Client: The target is the bacterial small ribosomal subunit protein uS9: MAATNTNYGTGRRKSAVARVWIQPGEGKITINGREFAHYLGRPVLEILVKSPLVHLGMEGRWDVKATTKGGGITGQAGAIKLGISRALVEYDETLRKELRAGGFLTRDPRIKERKKYGRKKARRGFQFVKR

The starting minibinder is: GDDDDDDDDLTFNLIMRLMGYADELEELYEEYKKRGDVEEFKEEARELFEEIFREYGFTKKSARILAKQLAKVMVKELEERVRRREQ

Folding the sequences together gives this model.
Amino acid sequence: MAATNTNYGTGRRKSAVARVWIQPGEGKITINGREFAHYLGRPVLEILVKSPLVHLGMEGRWDVKATTKGGGITGQAGAIKLGISRALVEYDETLRKELRAGGFLTRDPRIKERKKYGRKKARRGFQFVKR
Amino acid sequence: GDDDDDDDDLTFNLIMRLMGYADELEELYEEYKKRGDVEEFKEEARELFEEIFREYGFTKKSARILAKQLAKVMVKELEERVRRREQ
Repeated sequence: MAATNTNYGTGRRKSAVARVWIQPGEGKITINGREFAHYLGRPVLEILVKSPLVHLGMEGRWDVKATTKGGGITGQAGAIKLGISRALVEYDETLRKELRAGGFLTRDPRIKERKKYGRKKARRGFQFVKR
Repeated sequence: GDDDDDDDDLTFNLIMRLMGYADELEELYEEYKKRGDVEEFKEEARELFEEIFREYGFTKKSARILAKQLAKVMVKELEERVRRREQ
């Protein structure tokens, strides 16, 4: 059976592996058979999974199915994000440049230094944290 | 070792950073809501998230869009949680 309007991508993060299928649709996202927001449980993870589509202005035009295994929920979300990005490039290679510019297809070349930043650039005048 | 795997995963580090702030902000939301300052809370959260996205290499455009959406989703979820408690 030809799923000719379905595109495929994979993503990995350490122990987490995601397999992602996309097809034109209404914006339904499912992960391991569950609705993605229910599966992920946290707004940060929801936004990160959607971020390739948001960046391209394609929210609501694609249905996404993902399966994941291994790792924790945060690693799985990252793997799904990469998998969605790769499936989009399989669909339309011209999207590669925009996705790469947004950081969705590569690990950031500068990330090795970023994990050391802690609160270096954080605005400590952010009143929430201080009281 | 396993430190190379963690160093190469920008998305994981970003998630951990954002979730740390998001948890704090969820606790503080109730204080802002008591003051009637929910819009100020949302704008300050948006500014924080935008700076974090930029620090992790997102373009200016993407960081702005994602931070705005994250702040909106967070406030909506917190509003729904409060509504459910009252019902």

Consultant: All structures and binding changes here are computed predictions, not measurements.

Client: What does T11E+Q69F+L70F do to the binder?

Consultant: It is expected to reduce affinity, so the starting sequence remains the working design. Originally, T11 in helix 1 grazes target G78 and K81. In helix 3, Q69 rests on target V54 and hydrogen bonds to E59, while L70 sits against target P43, V44 and I47. The mutant cannot be placed reliably on the target, so its contacts are unknown, and no single mutation can be blamed.

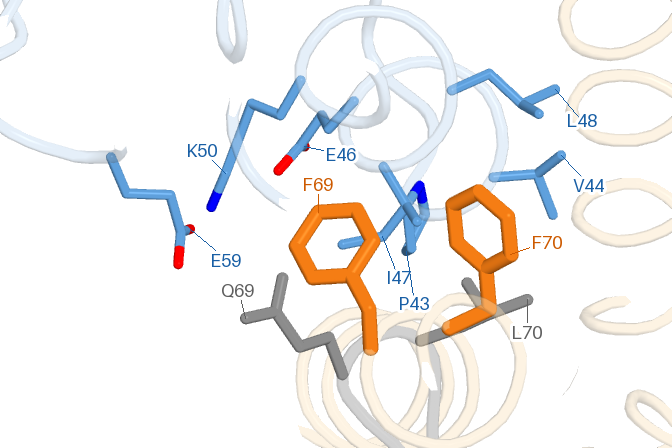
Q69F+L70F overlaid on the earlier pose near target P43, V44, I47 and E59, with old side chains gray, new ones orange and target residues blue. In every panel, a dashed line is a polar contact in that particular model; the text goes by what most predictions agree on, which may be fewer bonds.

Client: How about L10R, in helix 1?

Consultant: The modelled interface improves, and L10R joins the working design. Leucine lies against target D108 and I111, whereas arginine forms a salt bridge with D108. A positive side chain plausibly suits that acidic neighbor better, although the binder also shifts and its Q69 leaves target V54.

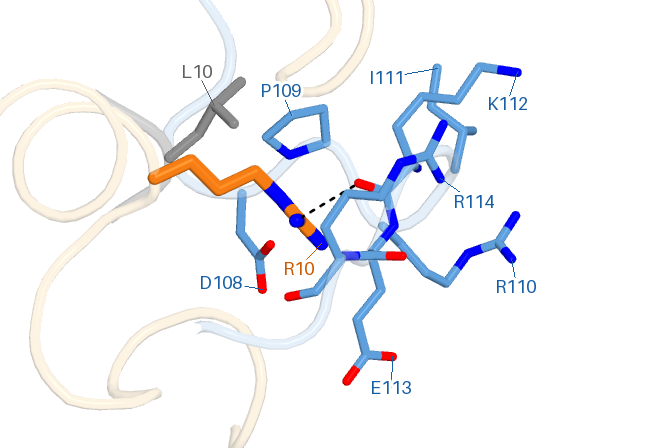
L10R beside the target stretch from D108 to R114.

Client: And A45L, in helix 2?

Consultant: Predicted affinity falls, so alanine stays. It only brushes target F126, while leucine reaches F128, and the binder repositions with its L28 against target V129. The added hydrophobic contact does not explain the loss.

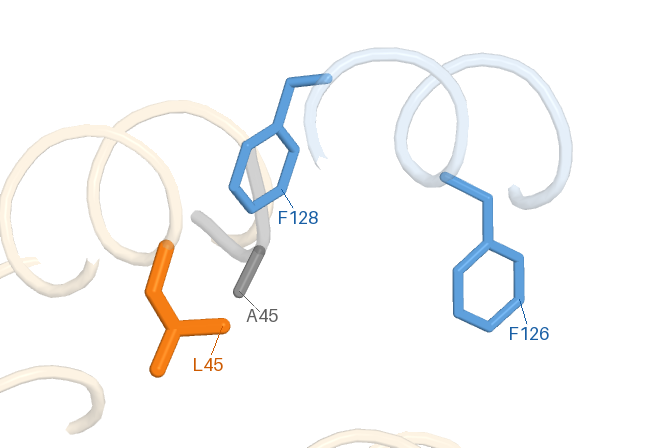
A45L with target F126 and F128.

Client: What happens with L48H?

Consultant: The modelled interface deteriorates, and the mutation is dropped. In helix 2, L48 leans on target F126, and histidine touches both F126 and F128. As the binder moves, its F12 and N13 gain contacts, but T11 loses a hydrogen bond to target K81 and I15 leaves target V44 and L45. A more polar side chain may suit this aromatic patch less well, or the cost may lie in the rearranged helix 1.

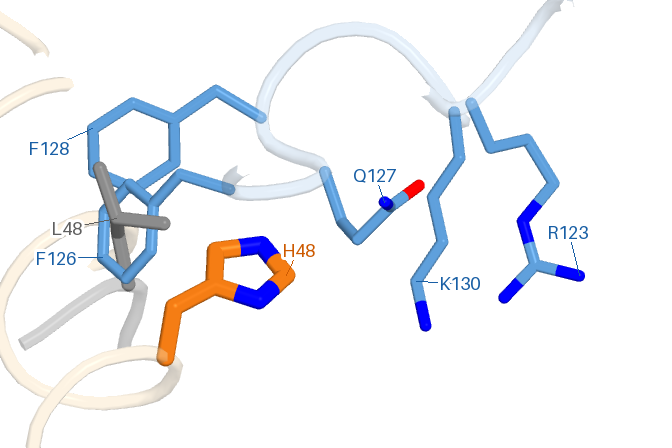
L48H near target R123, F126 and F128.

Client: What about R17I, back in helix 1?

Consultant: This is expected to reduce affinity, so R17 is kept. Despite their like charges, arginine lies against target R119 and hydrogen bonds to its backbone. Isoleucine's side chain cannot make that bond and only skims target I111. The pose changes too, with binder D9 trading its salt bridge from target R13 to K81, so the lost bond may be only part of the cause.

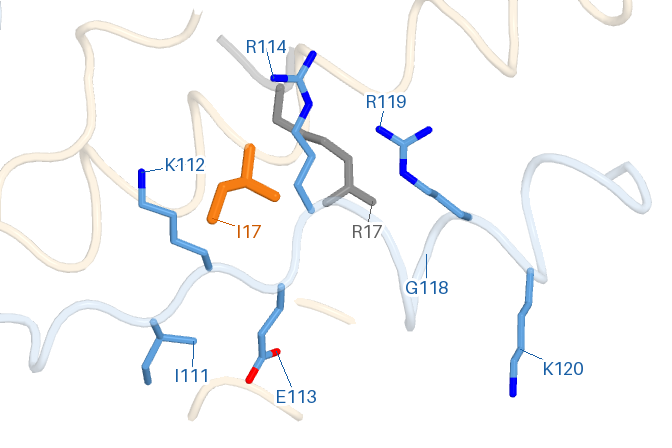
R17I with target I111, R114 and R119.

Client: How does S62T fare?

Consultant: It is expected to enhance affinity greatly, and the working design takes it up. At this helix 3 position, serine and threonine both touch target H55 and hydrogen bond to it. Threonine's extra methyl group may hold the hydroxyl in a useful orientation. The binder also resettles, adding a hydrogen bond from its Q69 to target K50 and bringing its L28 and Y56 against target V129 and R114, respectively. The gain may owe as much to that adjustment as to local chemistry.

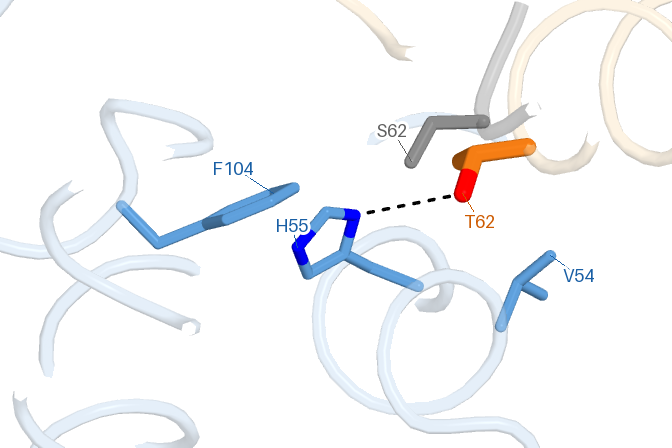
S62T among target V54, H55 and F104.

Client: What comes of D4N+R17Y+M19D?

Consultant: The modelled interface gets worse, and none of these is retained. Binder residue 4, in the opening loop, makes only glancing contact either way. In helix 1, tyrosine removes R17's like-charge approach to target R114 but scarcely reaches target K116 and R119. Aspartate exchanges M19's packing against target R42 and V44 for a salt bridge with R42. Losing the V44 contact could matter, but the mutations' effects cannot be separated.

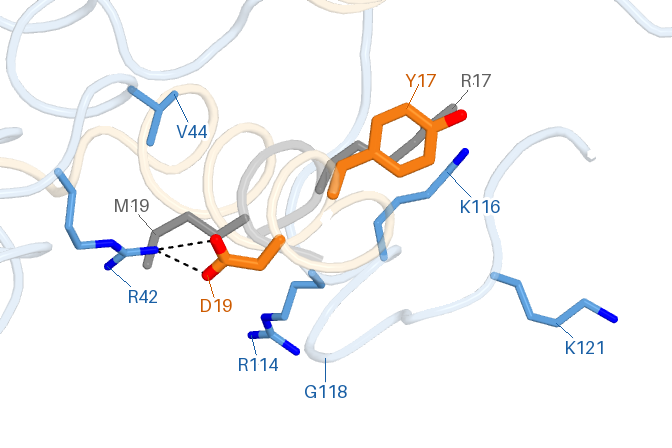
R17Y+M19D with target R42, V44, R114 and K116.

Client: And I15S?

Consultant: Predicted affinity is essentially unchanged, and the working design keeps isoleucine. From helix 1, I15 nestles among target V44, L45, L48 and T74, a patch that serine hardly reaches. New contacts elsewhere, including a hydrogen bond from binder E24 to the backbone of target A122, may offset the lost packing.

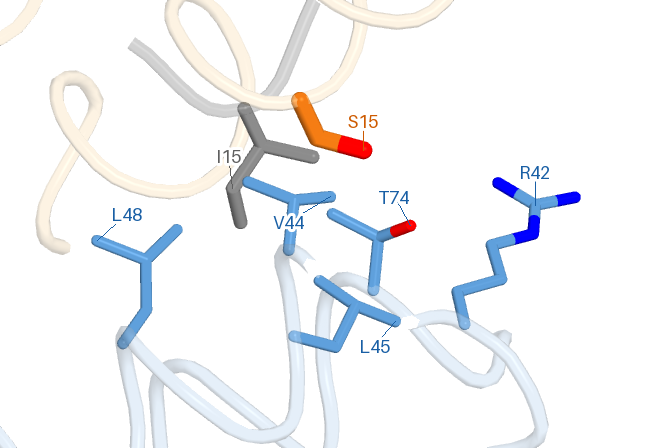
I15S facing target V44, L45, L48 and T74.

Client: What does V73A do?

Consultant: The modelled interface improves, so alanine is carried forward. Both side chains sit against target P43 from helix 3. Alanine is smaller and generally favors a helix more than valine does, which may let the helix settle more comfortably. The contacts alone do not explain the gain, as the shifted binder actually gives up packing at its L28 and Y56.

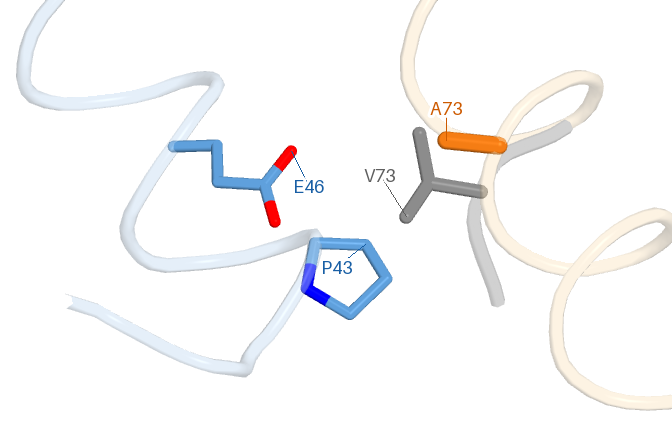
V73A beside target P43 and E46.

Client: How about T11D+M19E+V82L?

Consultant: Together they are expected to enhance affinity, and this mutant becomes the working design. In helix 1, T11's hydrogen bond to target K81 becomes a salt bridge with packing. E19 forms a salt bridge with target R42 while keeping methionine's contact with V44, which the shorter aspartate lacks in the earlier mutant. Binder residue 82, in helix 3, has no lasting target contact either way. Pairing acids with the target's basic residues is a plausible explanation, but no mutation can take the credit alone.

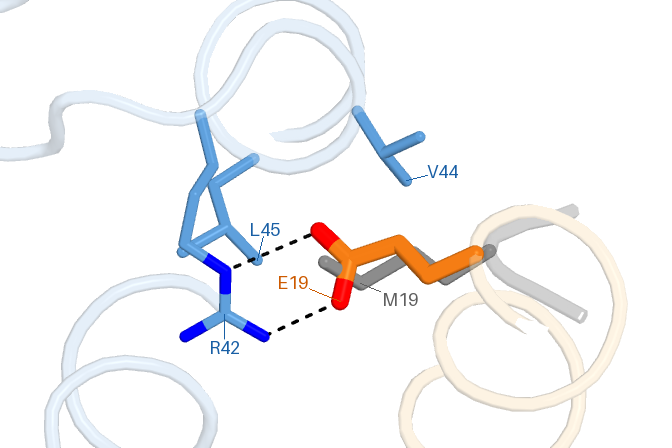
M19E with target R42, V44 and L45.

Client: What if that position then changes by E19W?

Consultant: Expected affinity drops, and glutamate stays. Tryptophan spreads over target R42, V44, L45 and T74 but gives up the salt bridge, and binder T59 loses touch with target H55. This suggests that pairing with R42's charge is worth more here than covering extra surface.

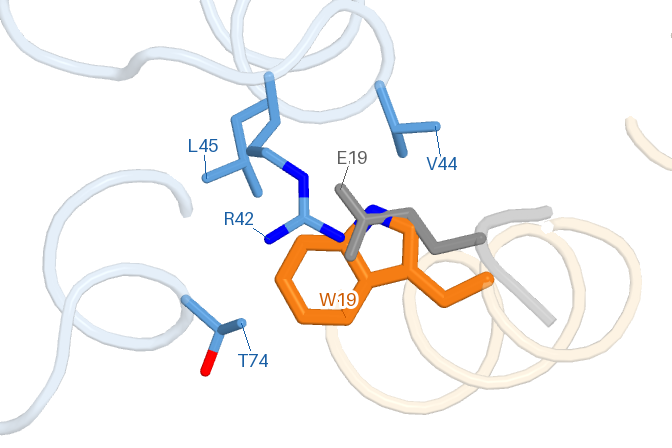
E19W with target R42, V44, L45 and T74.

Client: And R35A?

Consultant: The modelled interface is about as good as before, and the mutation is not adopted. R35, in helix 1, has no consistent partner, whereas alanine meets target F128 in a shifted pose. Binder E24 also picks up hydrogen bonds to the backbone of target A122 and R123, without a clear net benefit.

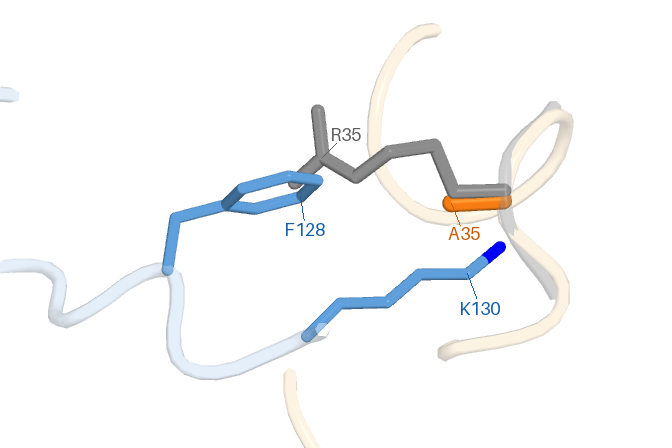
R35A near target F128 and K130, with the old binder overlaid on the new pose.

Client: What about M74E, in helix 3?

Consultant: Little change in affinity is expected, so methionine remains. Either residue lies against target P43, perhaps because glutamate's methylene groups can stand in for methionine's. Elsewhere, binder E51 gains a salt bridge with target R124, while binder T59 comes away from target H55.

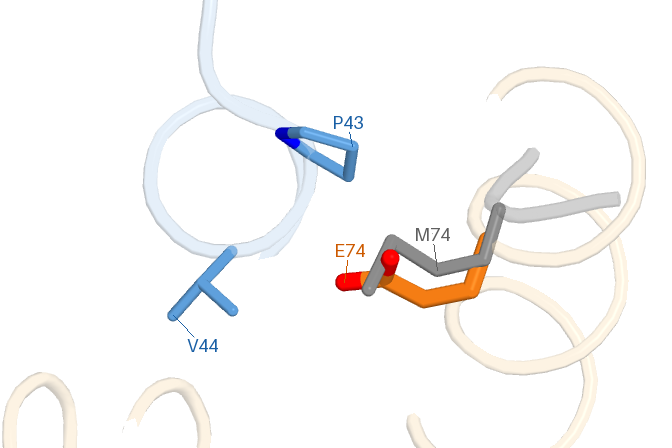
M74E next to target P43 and V44.

Client: How does the charge reversal E44R turn out?

Consultant: It leaves predicted affinity about level, and E44 is kept. Neither side chain engages the target steadily from this helix 2 position, which probably explains the tolerance. The binder does move, taking its A73 off target P43.

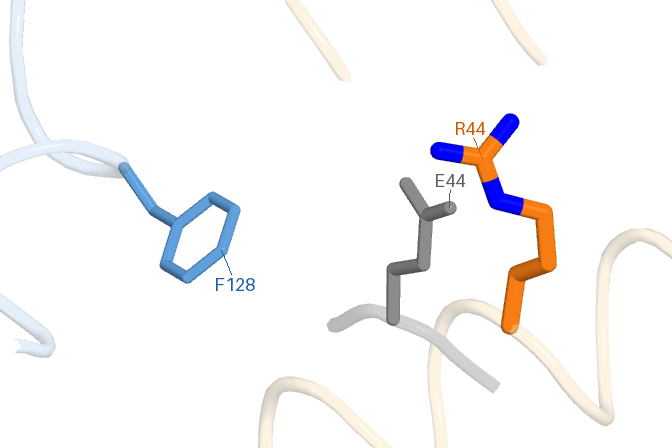
E44R shown with target F128.

Client: And E27N?

Consultant: The modelled interface neither improves nor deteriorates appreciably, so the working design is unchanged. This helix 1 position has no stable target contact as an acid or an amide. Again the pose shifts and binder A73 leaves target P43 at no evident cost.

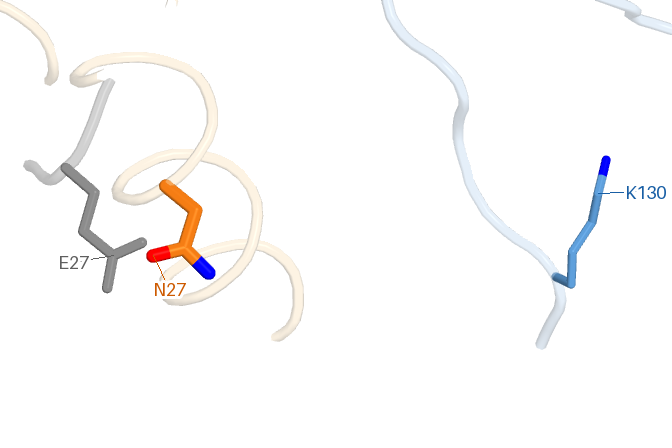
E27N shown with target K130.

Client: What does D8E+E19F+Y32K do?

Consultant: It is expected to reduce affinity sharply and is set aside. In the opening loop, D8 grazes target D108, P109 and R110, while E8 finds no steady partner. Binder residue 32, in helix 1, has none before or after. F19 rests on target R42 but loses both the salt bridge and the V44 contact. That echoes E19W and makes E19F a reasonable suspect, though the other mutations may contribute.

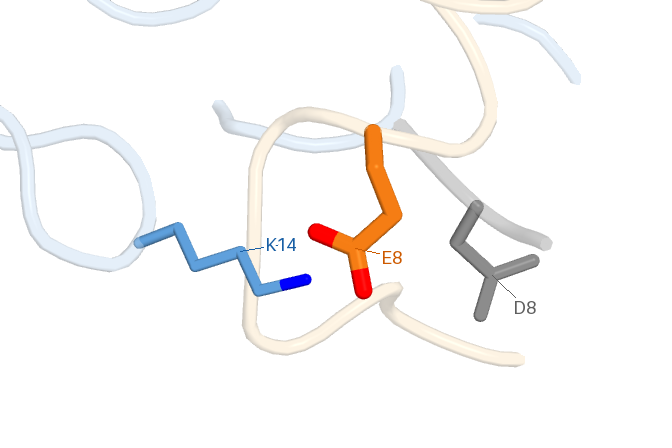
D8E near target K14, with the old binder overlaid on the new pose.

Client: Which design comes out best overall?

Consultant: The one carrying L10R+T11D+M19E+S62T+V73A+V82L. Its interface is predicted with confidence, and its expected affinity is far above that of the start. Its sequence is: GDDDDDDDDRDFNLIMRLEGYADELEELYEEYKKRGDVEEFKEEARELFEEIFREYGFTKKTARILAKQLAKAMVKELEERLRRREQ

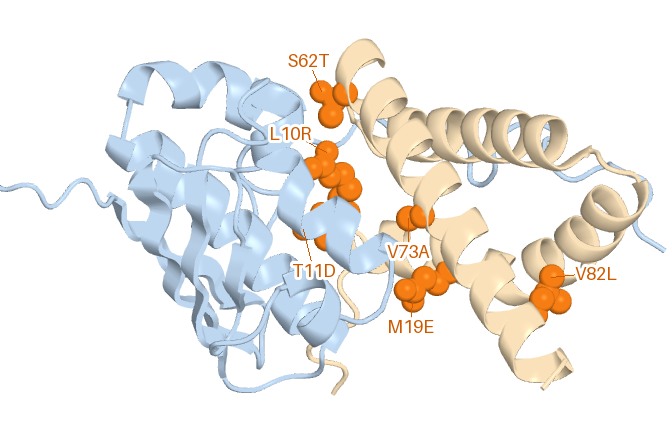
The whole final complex, with the target pale blue, the binder pale orange and side chains that differ from the start as orange spheres.

Client: So what does this target want from a binder?

Consultant: The predictions favor acidic residues in and just before helix 1: binder D9, D11 and E19 pair with target R13, K81 and R42, respectively. Glutamate at 19 seems apt because it also reaches target V44. Arginine is preferred to leucine at binder position 10, although in the final model it hydrogen bonds to the backbone of target G102 and G103, close to the like-charged K81, and no longer pairs with D108.

Along helix 3, they favor threonine at 62 against target H55, the largest gain from a single mutation, and a small residue at 73 beside target P43. Between these, binder I65, L66 and L70 cover the hydrophobic surface formed by target P43, V44, I47 and V54, while binder Q69 hydrogen bonds to target K50 and E59. Further nonpolar contacts place binder L25 and L48 on target F126, and binder F58 on target F104.

The predictions argue against aromatic residues at binder position 19, isoleucine at 17, leucine at 45 and histidine at 48. Phenylalanines at 69 and 70 are suspect, though seen only together with T11E. Binder positions 15, 27, 35, 44 and 74 tolerate the substitutions tried. Overall, the models favor matched charges and modest adjustments of fit over added bulk.